The target was a DUF3012 domain-containing protein from Sulfurovum.

Target sequence: MYRVLIACFLMYTTLHAAHCWQIRNEDKRHLCESKFEGKKSCWLIKENDMKAYCEATAEHKNSCWLIKENDLRQMCRAETGF

Starting antibody Fv, with its heavy chain (HC) and light chain (LC) each numbered sequentially: VH: QVQLQESGAEVMKPGASVKISCKATGYTLTDHDLEWVKQRPGHGLEWIGEIDFPRDETYYNEKFKGKATFTADTSSNTAYMQLSSLTSEDSAVYYCAREDKDGTYWGQGTTLTVSS VL: DIELTQSPATLSVTPGDSVSLSCRASQSVREYFHWYQQKSHESPRLLIKYISKSVSGIPSRFSGSGSGTDFTLSINSVETEDFGMYFCQQIRYNSSTFGGGTKLEIK

Folding the sequences together gives this model.
């Protein structure tokens, strides 16, 4: 594997993660961080629907059915296949 | 109740391989991550790596790549860690562990002694 | 690679004293940081999660503080069952590192 390809991938993920840090809402920030800084960011989310969404999308857990709000639940299912 | 039960103590010769087991009860092994941790006497804890079963991914600490290999048998709800090319540096207690949002679950530890 | 440095290596105290244990990270771990206790002949036990969040079943005399790279575990009025090893852990980026540990022992 070429070192240039690894370095480019790391720069890409770091640049995207920095945008997460600008999000003021704490739960939305942790959802964003779960994509770039580690799946355990989901465990900091307080609101139940958003936590279930994070667990499905970042941890690949079958949790979309726990989402009470219909539109978010359908987005969860479409995104994950659950 | 969630429990992780590890295999018993092992005494091995240098150059051999060993397979340490971690049987999960109270939950389905493949629904959660499982981590492996090394502790030498008088030393701290060393993270060996993790099996992310839901995502079917494995992460190794760079120090343990080529030394440790993670596998599982879903029919017996048991995870395994194989250590190859044993040296005296591999003498330690080895833990399997599962982290949950509300706490952690640890095996009782497997003592490995590597001596000639 | 993120390194965690704990200090002091050993802390000798009398029961009833209040103490602070330090952990320093080589780069920011943000809030992805835990504290563990390990007593003789036992598996590690989670004390504090995400810098300062309480864990069910852990006495309130344990508290955590800090941010980014500098973290502190505080024990208010040490009890005899508190003697043992204490480890910090980072869990950022789907990986983990432990500190070298602090031994809390009776003076």
């Amino acid at each position: 594997m070429y070192r240039v390809l690894i370095a480019c991938f790391l720069m890409y993920t770091t640049l995207h993660a920095a945008h997460c840090w600008q999000i003021r809402n704490e739960d939305k920030r942790h959802l964003c961080e779960s994509k770039f800084e580690g799946k355990k960011s989901c465990w900091l989310i307080k609101e139940n629907d958003m936590k279930a969404y994070c667990e499905a999308t970042a941890e690949h857990k079958n949790s979309c059915w726990l989402i009470k709000e219909n539109d978010l639940r359908q987005m969860c299912r479409a995104e994950t296949g659950f | 109740q969630v429990q992780l039960q590890e295999s018993g103590a092992e005494v091995m010769k240098p150059g051999a391989s060993v397979k340490i087991s971690c049987k999960a009860t109270g939950y389905t092994l493949t629904d959660h991550d499982l981590e492996w941790v090394k502790q030498r006497p008088g030393h701290g804890l060393e993270w060996i790596g993790e099996i992310d079963f839901p995502r079917d991914e494995t992460y190794y600490n760079e120090k343990f790549k080529g030394k440790a290999t993670f596998t599982a048998d879903t029919s017996s709800n048991t995870a395994y860690m194989q250590l190859s090319s044993l040296t005296s540096e591999d003498s330690a207690v080895y833990y399997c562990a599962r982290e949950d949002k509300d706490g952690t679950y640890w095996g009782q530890g497997t003592t490995l002694t590597v001596s000639s | 690679d993120i390194e965690l440095t704990q200090s002091p290596a050993t802390l000798s105290v009398t029961p009833g004293d209040s103490v602070s244990l330090s952990c320093r990270a080589s780069q920011s771990v943000r809030e992805y940081f835990h504290w563990y206790q390990q007593k003789s002949h036992e598996s590690p036990r989670l004390l504090i999660k995400y810098i300062s969040k309480s864990v069910s079943g852990i006495p309130s005399r344990f508290s955590g503080s800090g941010s980014g790279t500098d973290f502190t575990l505080s024990i208010n009025s040490v009890e005899t069952e508190d003697f043992g090893m204490y480890f910090c852990q980072q869990i950022r980026y789907n990986s983990s590192t432990f500190g070298g540990g602090t031994k809390l022992e009776i003076k």

All structures and effects described here were predicted by computation, not measured, and real binding may differ.

## Candidate 1: HC D52N

HC D52N greatly reduced predicted binding. In CDR-H2, HC Asp52 had formed a salt bridge with target Lys39, and with asparagine there the antibody could not be placed reliably. Because the two side chains are similar in size, the lost charge was the likely cause.

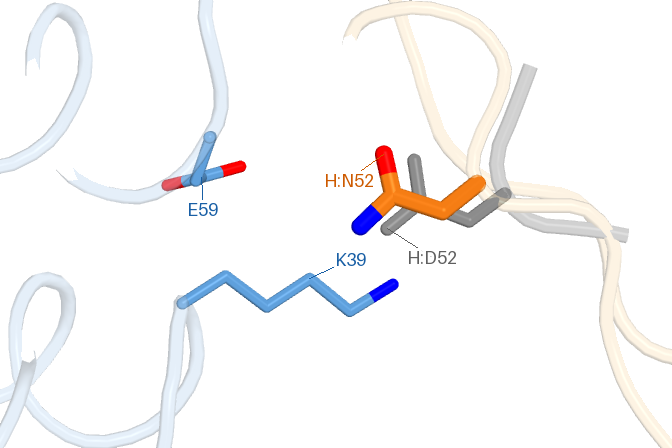
HC D52N near target Lys39 and Glu59, with the old side chain gray, the new one orange and target residues blue. The close-ups each come from a single predicted structure, whose polar contacts are dashed; some don't hold up in repeat predictions, and the text doesn't count them.

## Candidate 2: HC E50Y + HC K101H

Predicted binding was reduced by HC E50Y + HC K101H. HC Glu50 had also paired with target Lys39, while HC Lys101 in CDR-H3 had rested against target Trp43. No dependable complex emerged. Losing an acid beside Lys39 may have mattered, but the two mutations could not be separated.

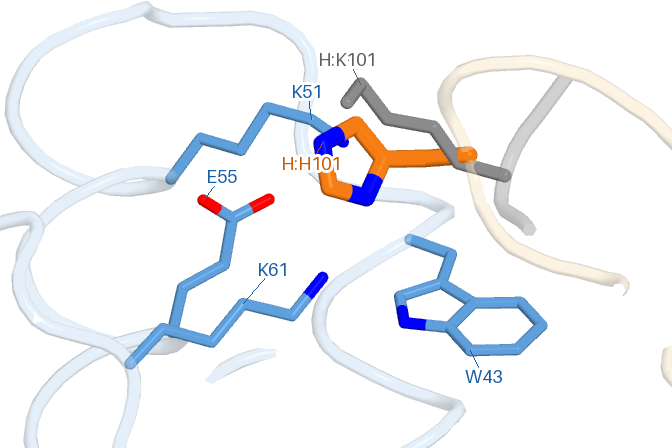
HC K101H with target Trp43, Lys51, Glu55 and Lys61.

## Candidate 3: HC R55L

HC R55L was predicted to diminish binding sharply. HC Arg55, in CDR-H2, had hydrogen-bonded to the backbone of target Ala58 and lain against Glu59. Leucine has neither a side-chain donor nor a charge to complement that glutamate, which may explain why the binding mode became uncertain.

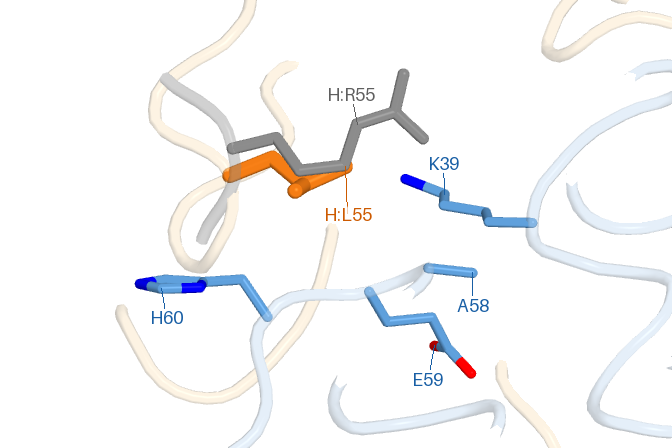
HC R55L with target Lys39, Ala58, Glu59 and His60.

## Candidate 4: LC R92H

LC R92H left predicted binding essentially unchanged. In CDR-L3, the arginine's salt bridge with target Glu37 gave way to a hydrogen bond and packing from histidine. LC Arg30 also gained contact with Glu37, and LC Tyr93 with target Phe36. These contacts apparently compensated, but the mutation was not retained.

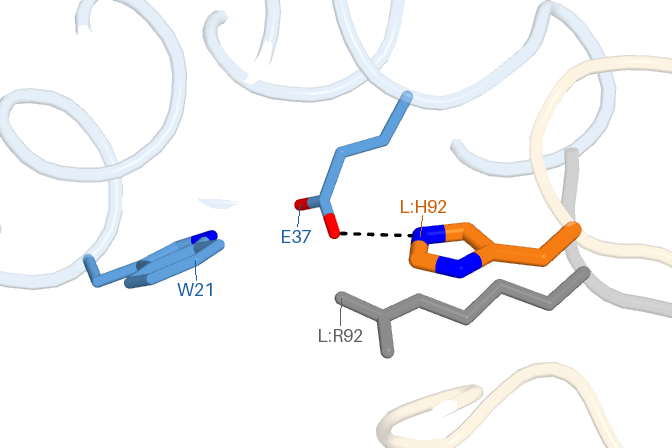
LC R92H with target Trp21 and Glu37.

## Candidate 5: LC N94V

With LC N94V, predicted binding was about the same. LC Asn94 had touched target Gly38 and hydrogen-bonded to the Lys39 backbone, whereas valine made no lasting contact. HC Glu35, Glu50 and Glu99 lost salt bridges to target Lys39 or Lys40, perhaps offset by new contacts from LC Tyr32 and Ile91 around target Lys40 and Trp43. The starting design remained the running best.

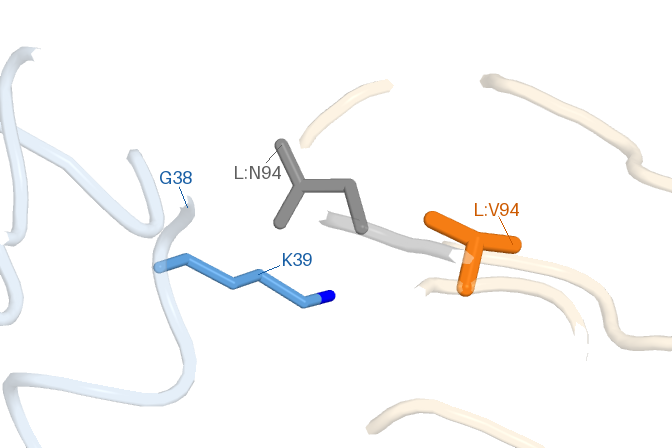
LC N94V with target Gly38 and Lys39.

## Candidate 6: HC K101E + LC Y93K

HC K101E + LC Y93K improved predicted binding and became the running best. HC Glu101 kept the packing on target Trp43 and added a salt bridge with Lys51, although it lay near the like-charged Glu55. LC Lys93 preserved tyrosine's backbone hydrogen bond and packing with target Glu37, while bringing a complementary charge.

Elsewhere, LC Glu31 gained a hydrogen bond to target His30, LC Arg30 lost its salt bridge with Glu37, and LC Asn94 left Gly38. Either mutation, or both, could have produced the gain.

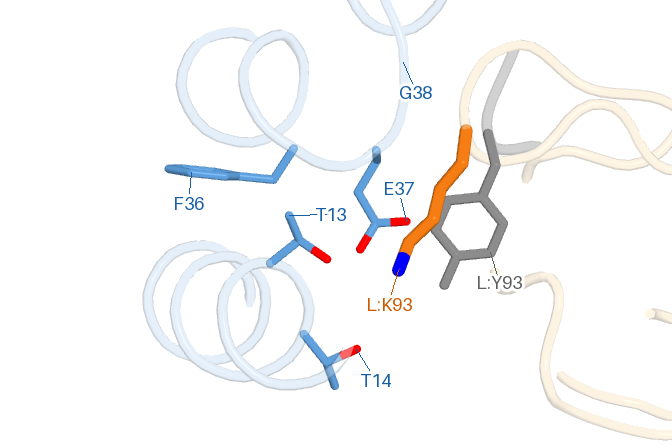
LC Y93K with target Thr13, Thr14, Phe36, Glu37 and Gly38.

## Candidate 7: LC Y32T + LC N94V

LC Y32T + LC N94V was predicted to diminish binding. In CDR-L1, LC Tyr32 had hydrogen-bonded to target Glu33 and Ser41 and packed against Glu37 and Ser41; threonine only grazed Lys40 and Leu44. LC Val94 gave up the hydrogen bond to the target Lys39 backbone. Since N94V had been tolerated in the starting design, the missing tyrosine was the likelier cause.

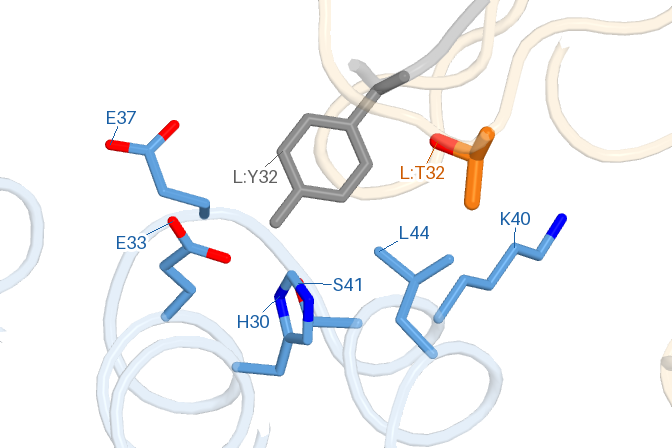
LC Y32T with target His30, Glu33, Glu37, Lys40, Ser41 and Leu44.

## Candidate 8: LC K93R

LC K93R was predicted to boost binding and was carried forward. Like lysine, arginine lay against target Glu37 and made a backbone hydrogen bond with it. Its broader charged group may suit this acidic site, but the nearly identical contacts did not explain the gain.

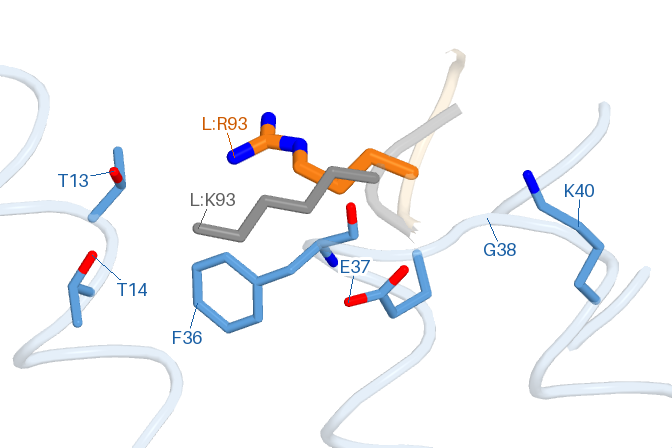
LC K93R with target Thr13, Thr14, Phe36, Glu37, Gly38 and Lys40.

## Candidate 9: LC Y32T

On its own, LC Y32T reduced predicted binding substantially. The hydrogen bonds to target Glu33 and Ser41 vanished, leaving only a marginal contact with Leu44. LC Glu31, Tyr50 and Lys53 also lost contacts, with target His30, Lys40 and Leu44 respectively. Threonine's hydroxyl probably could not reach as far as tyrosine's, and the ring may have helped seat the surrounding loops.

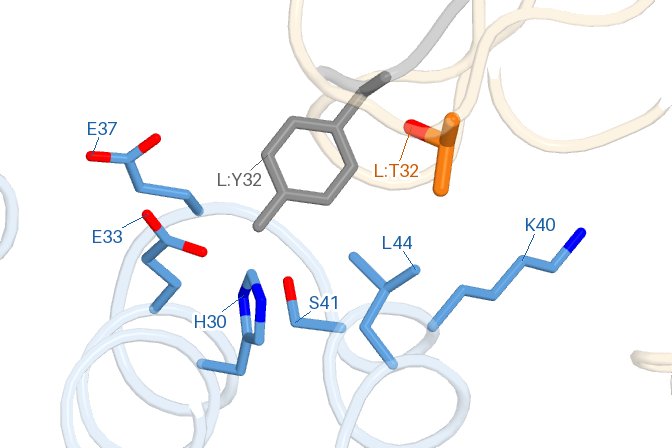
LC Y32T among target His30, Glu33, Glu37, Lys40, Ser41 and Leu44.

## Candidate 10: LC R93T

A large fall in predicted binding followed LC R93T. Threonine kept neither the packing nor the backbone hydrogen bond with target Glu37, and LC Glu31 lost its bond to target His30. Tyrosine, lysine and arginine had all engaged Glu37, suggesting that this position needed a long side chain rather than a short, branched one.

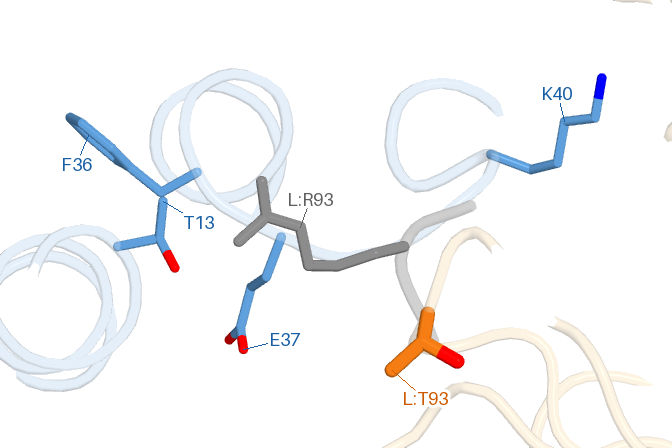
LC R93T with target Thr13, Phe36, Glu37 and Lys40.

## Candidate 11: HC R55E + LC N94D

Predicted binding was much reduced with HC R55E + LC N94D, and no convincing arrangement of the complex was found. HC Arg55 had lain against target Glu59, where a glutamate would be expected to meet repulsion. LC Asn94 had by then no persistent contact to lose. This pointed toward HC position 55, although a cost from the new aspartate could not be excluded.

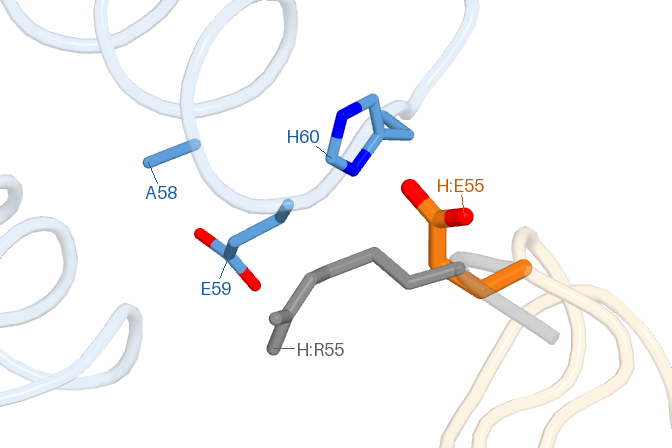
HC R55E with target Ala58, Glu59 and His60.

## Candidate 12: LC E31L

LC E31L was predicted to diminish binding markedly. LC Glu31, in CDR-L1, had hydrogen-bonded to target His30 while sitting near the like-charged Glu33. Leucine removed that charge conflict but only brushed His30 and Leu44. The polar contact was apparently worth more than the relief from repulsion.

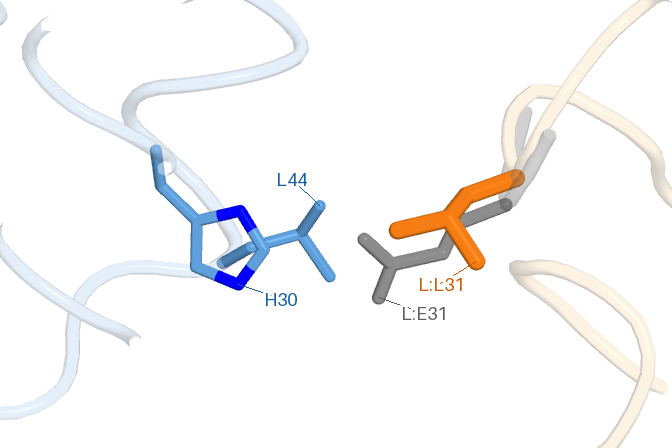
LC E31L with target His30 and Leu44.

## Candidate 13: HC D33S

HC D33S improved predicted binding, giving a new running best. In CDR-H1, aspartate's packing and salt bridge with target Lys39 were replaced by a hydrogen bond from serine. With HC Glu50 still pairing with that lysine, a small neutral partner may have eased crowding among the acids, though the contacts alone did not establish this.

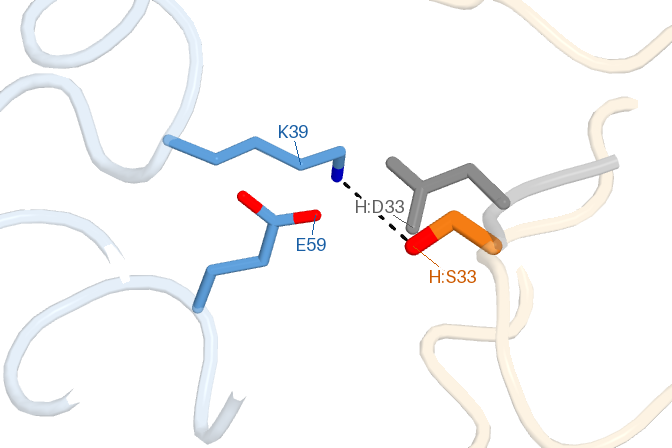
HC D33S with target Lys39 and Glu59.

## Candidate 14: LC I91E + LC R92K

LC I91E + LC R92K reduced predicted binding. LC Glu91 formed a salt bridge with target Lys40, against which isoleucine had packed. However, LC Lys92 made only faint contact with target Trp21 and Glu37, losing arginine's salt bridge, and LC Arg93 lost its backbone bond to Glu37. The loosened hold on Glu37 may have outweighed the new ion pair.

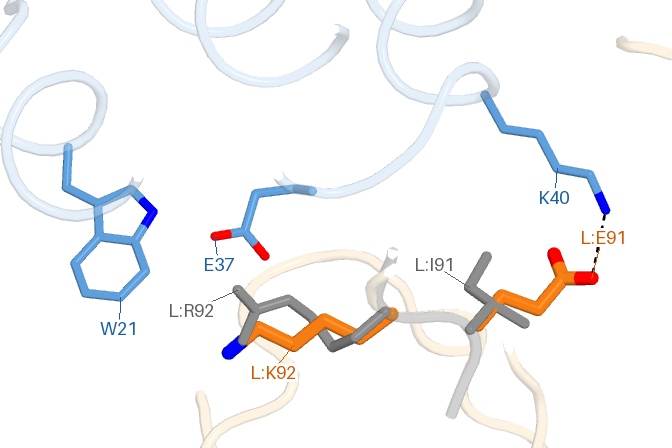
LC I91E + LC R92K with target Trp21, Glu37 and Lys40.

## Candidate 15: LC Y50H + LC R92L

Predicted binding dropped steeply with LC Y50H + LC R92L. In CDR-L2, histidine still packed on target Leu44 but lacked tyrosine's hydrogen bond to the Lys40 backbone. LC Leu92 touched target Glu37 without the former salt bridge, and the backbone bond from LC Arg93 was again lost. Packing seemed a poor substitute for these polar contacts, though neither mutation was tested alone.

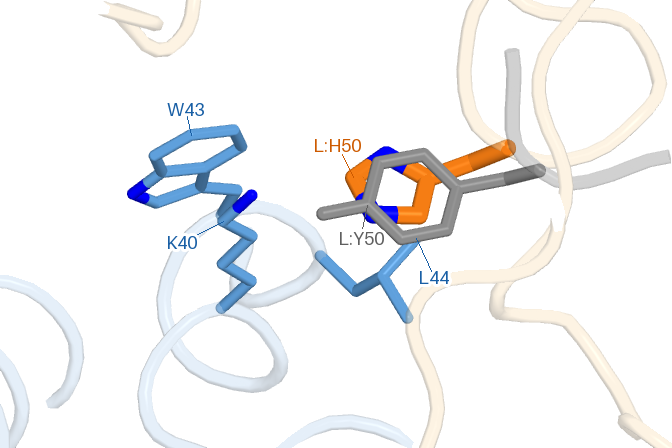
LC Y50H with target Lys40, Trp43 and Leu44.

## Candidate 16: HC E101S + LC Y32V

HC E101S + LC Y32V greatly reduced predicted binding. HC Ser101 stayed against target Trp43 but could not form the salt bridge with Lys51. LC Val32 packed on target Lys40 instead of bonding to Glu33 and Ser41, and LC Arg93 lost its backbone bond to Glu37. The loss resembled that from LC Y32T alone, so the serine's share remained unclear.

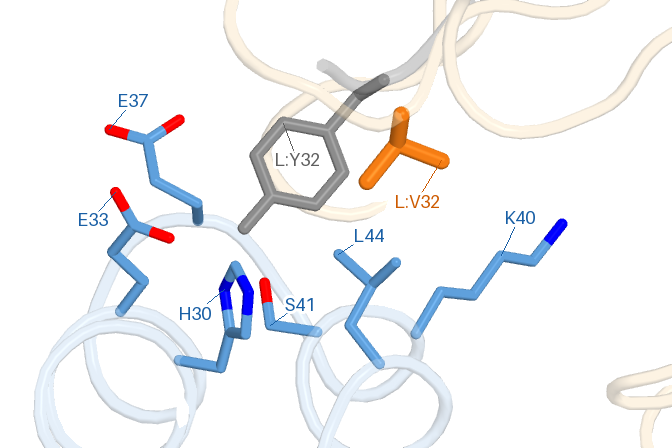
LC Y32V with target His30, Glu33, Glu37, Lys40, Ser41 and Leu44.

## The final design and the target's preferences

Candidate 13 was the best overall, carrying HC D33S + HC K101E + LC Y93R relative to the start. Its interface was modelled with confidence, and its predicted binding was greatly improved.

Final sequence: VH: QVQLQESGAEVMKPGASVKISCKATGYTLTDHSLEWVKQRPGHGLEWIGEIDFPRDETYYNEKFKGKATFTADTSSNTAYMQLSSLTSEDSAVYYCAREDEDGTYWGQGTTLTVSS VL: DIELTQSPATLSVTPGDSVSLSCRASQSVREYFHWYQQKSHESPRLLIKYISKSVSGIPSRFSGSGSGTDFTLSINSVETEDFGMYFCQQIRRNSSTFGGGTKLEIK

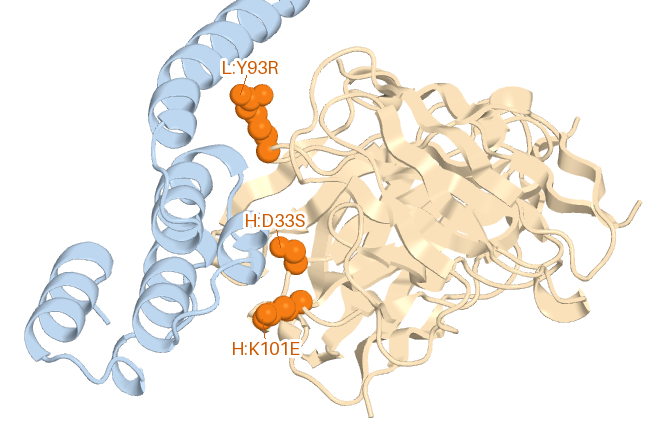
The final complex, with the target pale blue, the binder pale orange and side chains that differ from the start as orange spheres.

On the light chain, the predictions favored polar side chains able to reach the target's helical surface around His30, Glu33, Glu37 and Ser41. These were LC Glu31, LC Tyr32, arginine or histidine at LC position 92, and a long residue, preferably arginine, at LC position 93. LC Tyr50 and Ile91 held target Lys40 and Leu44, although their individual value was not isolated. LC position 94 appeared more permissive.

On the heavy chain, the favored design met target Lys39 with the acid HC Glu50 and the small, neutral HC Ser33. HC Asp52 was also worth keeping on the evidence of its predicted sensitivity, despite making no clear contact in the final model. HC Arg55 suited target Glu59, and HC Glu101 combined packing on Trp43 with a salt bridge to Lys51.

The predictions argued against shortening LC Tyr32 or Arg93, neutralizing HC Asp52, and putting leucine in place of HC Arg55 or LC Glu31. They favored preserving the hydrogen bonds around target Glu33 and Glu37 over simply adding charge pairs or hydrophobic surface.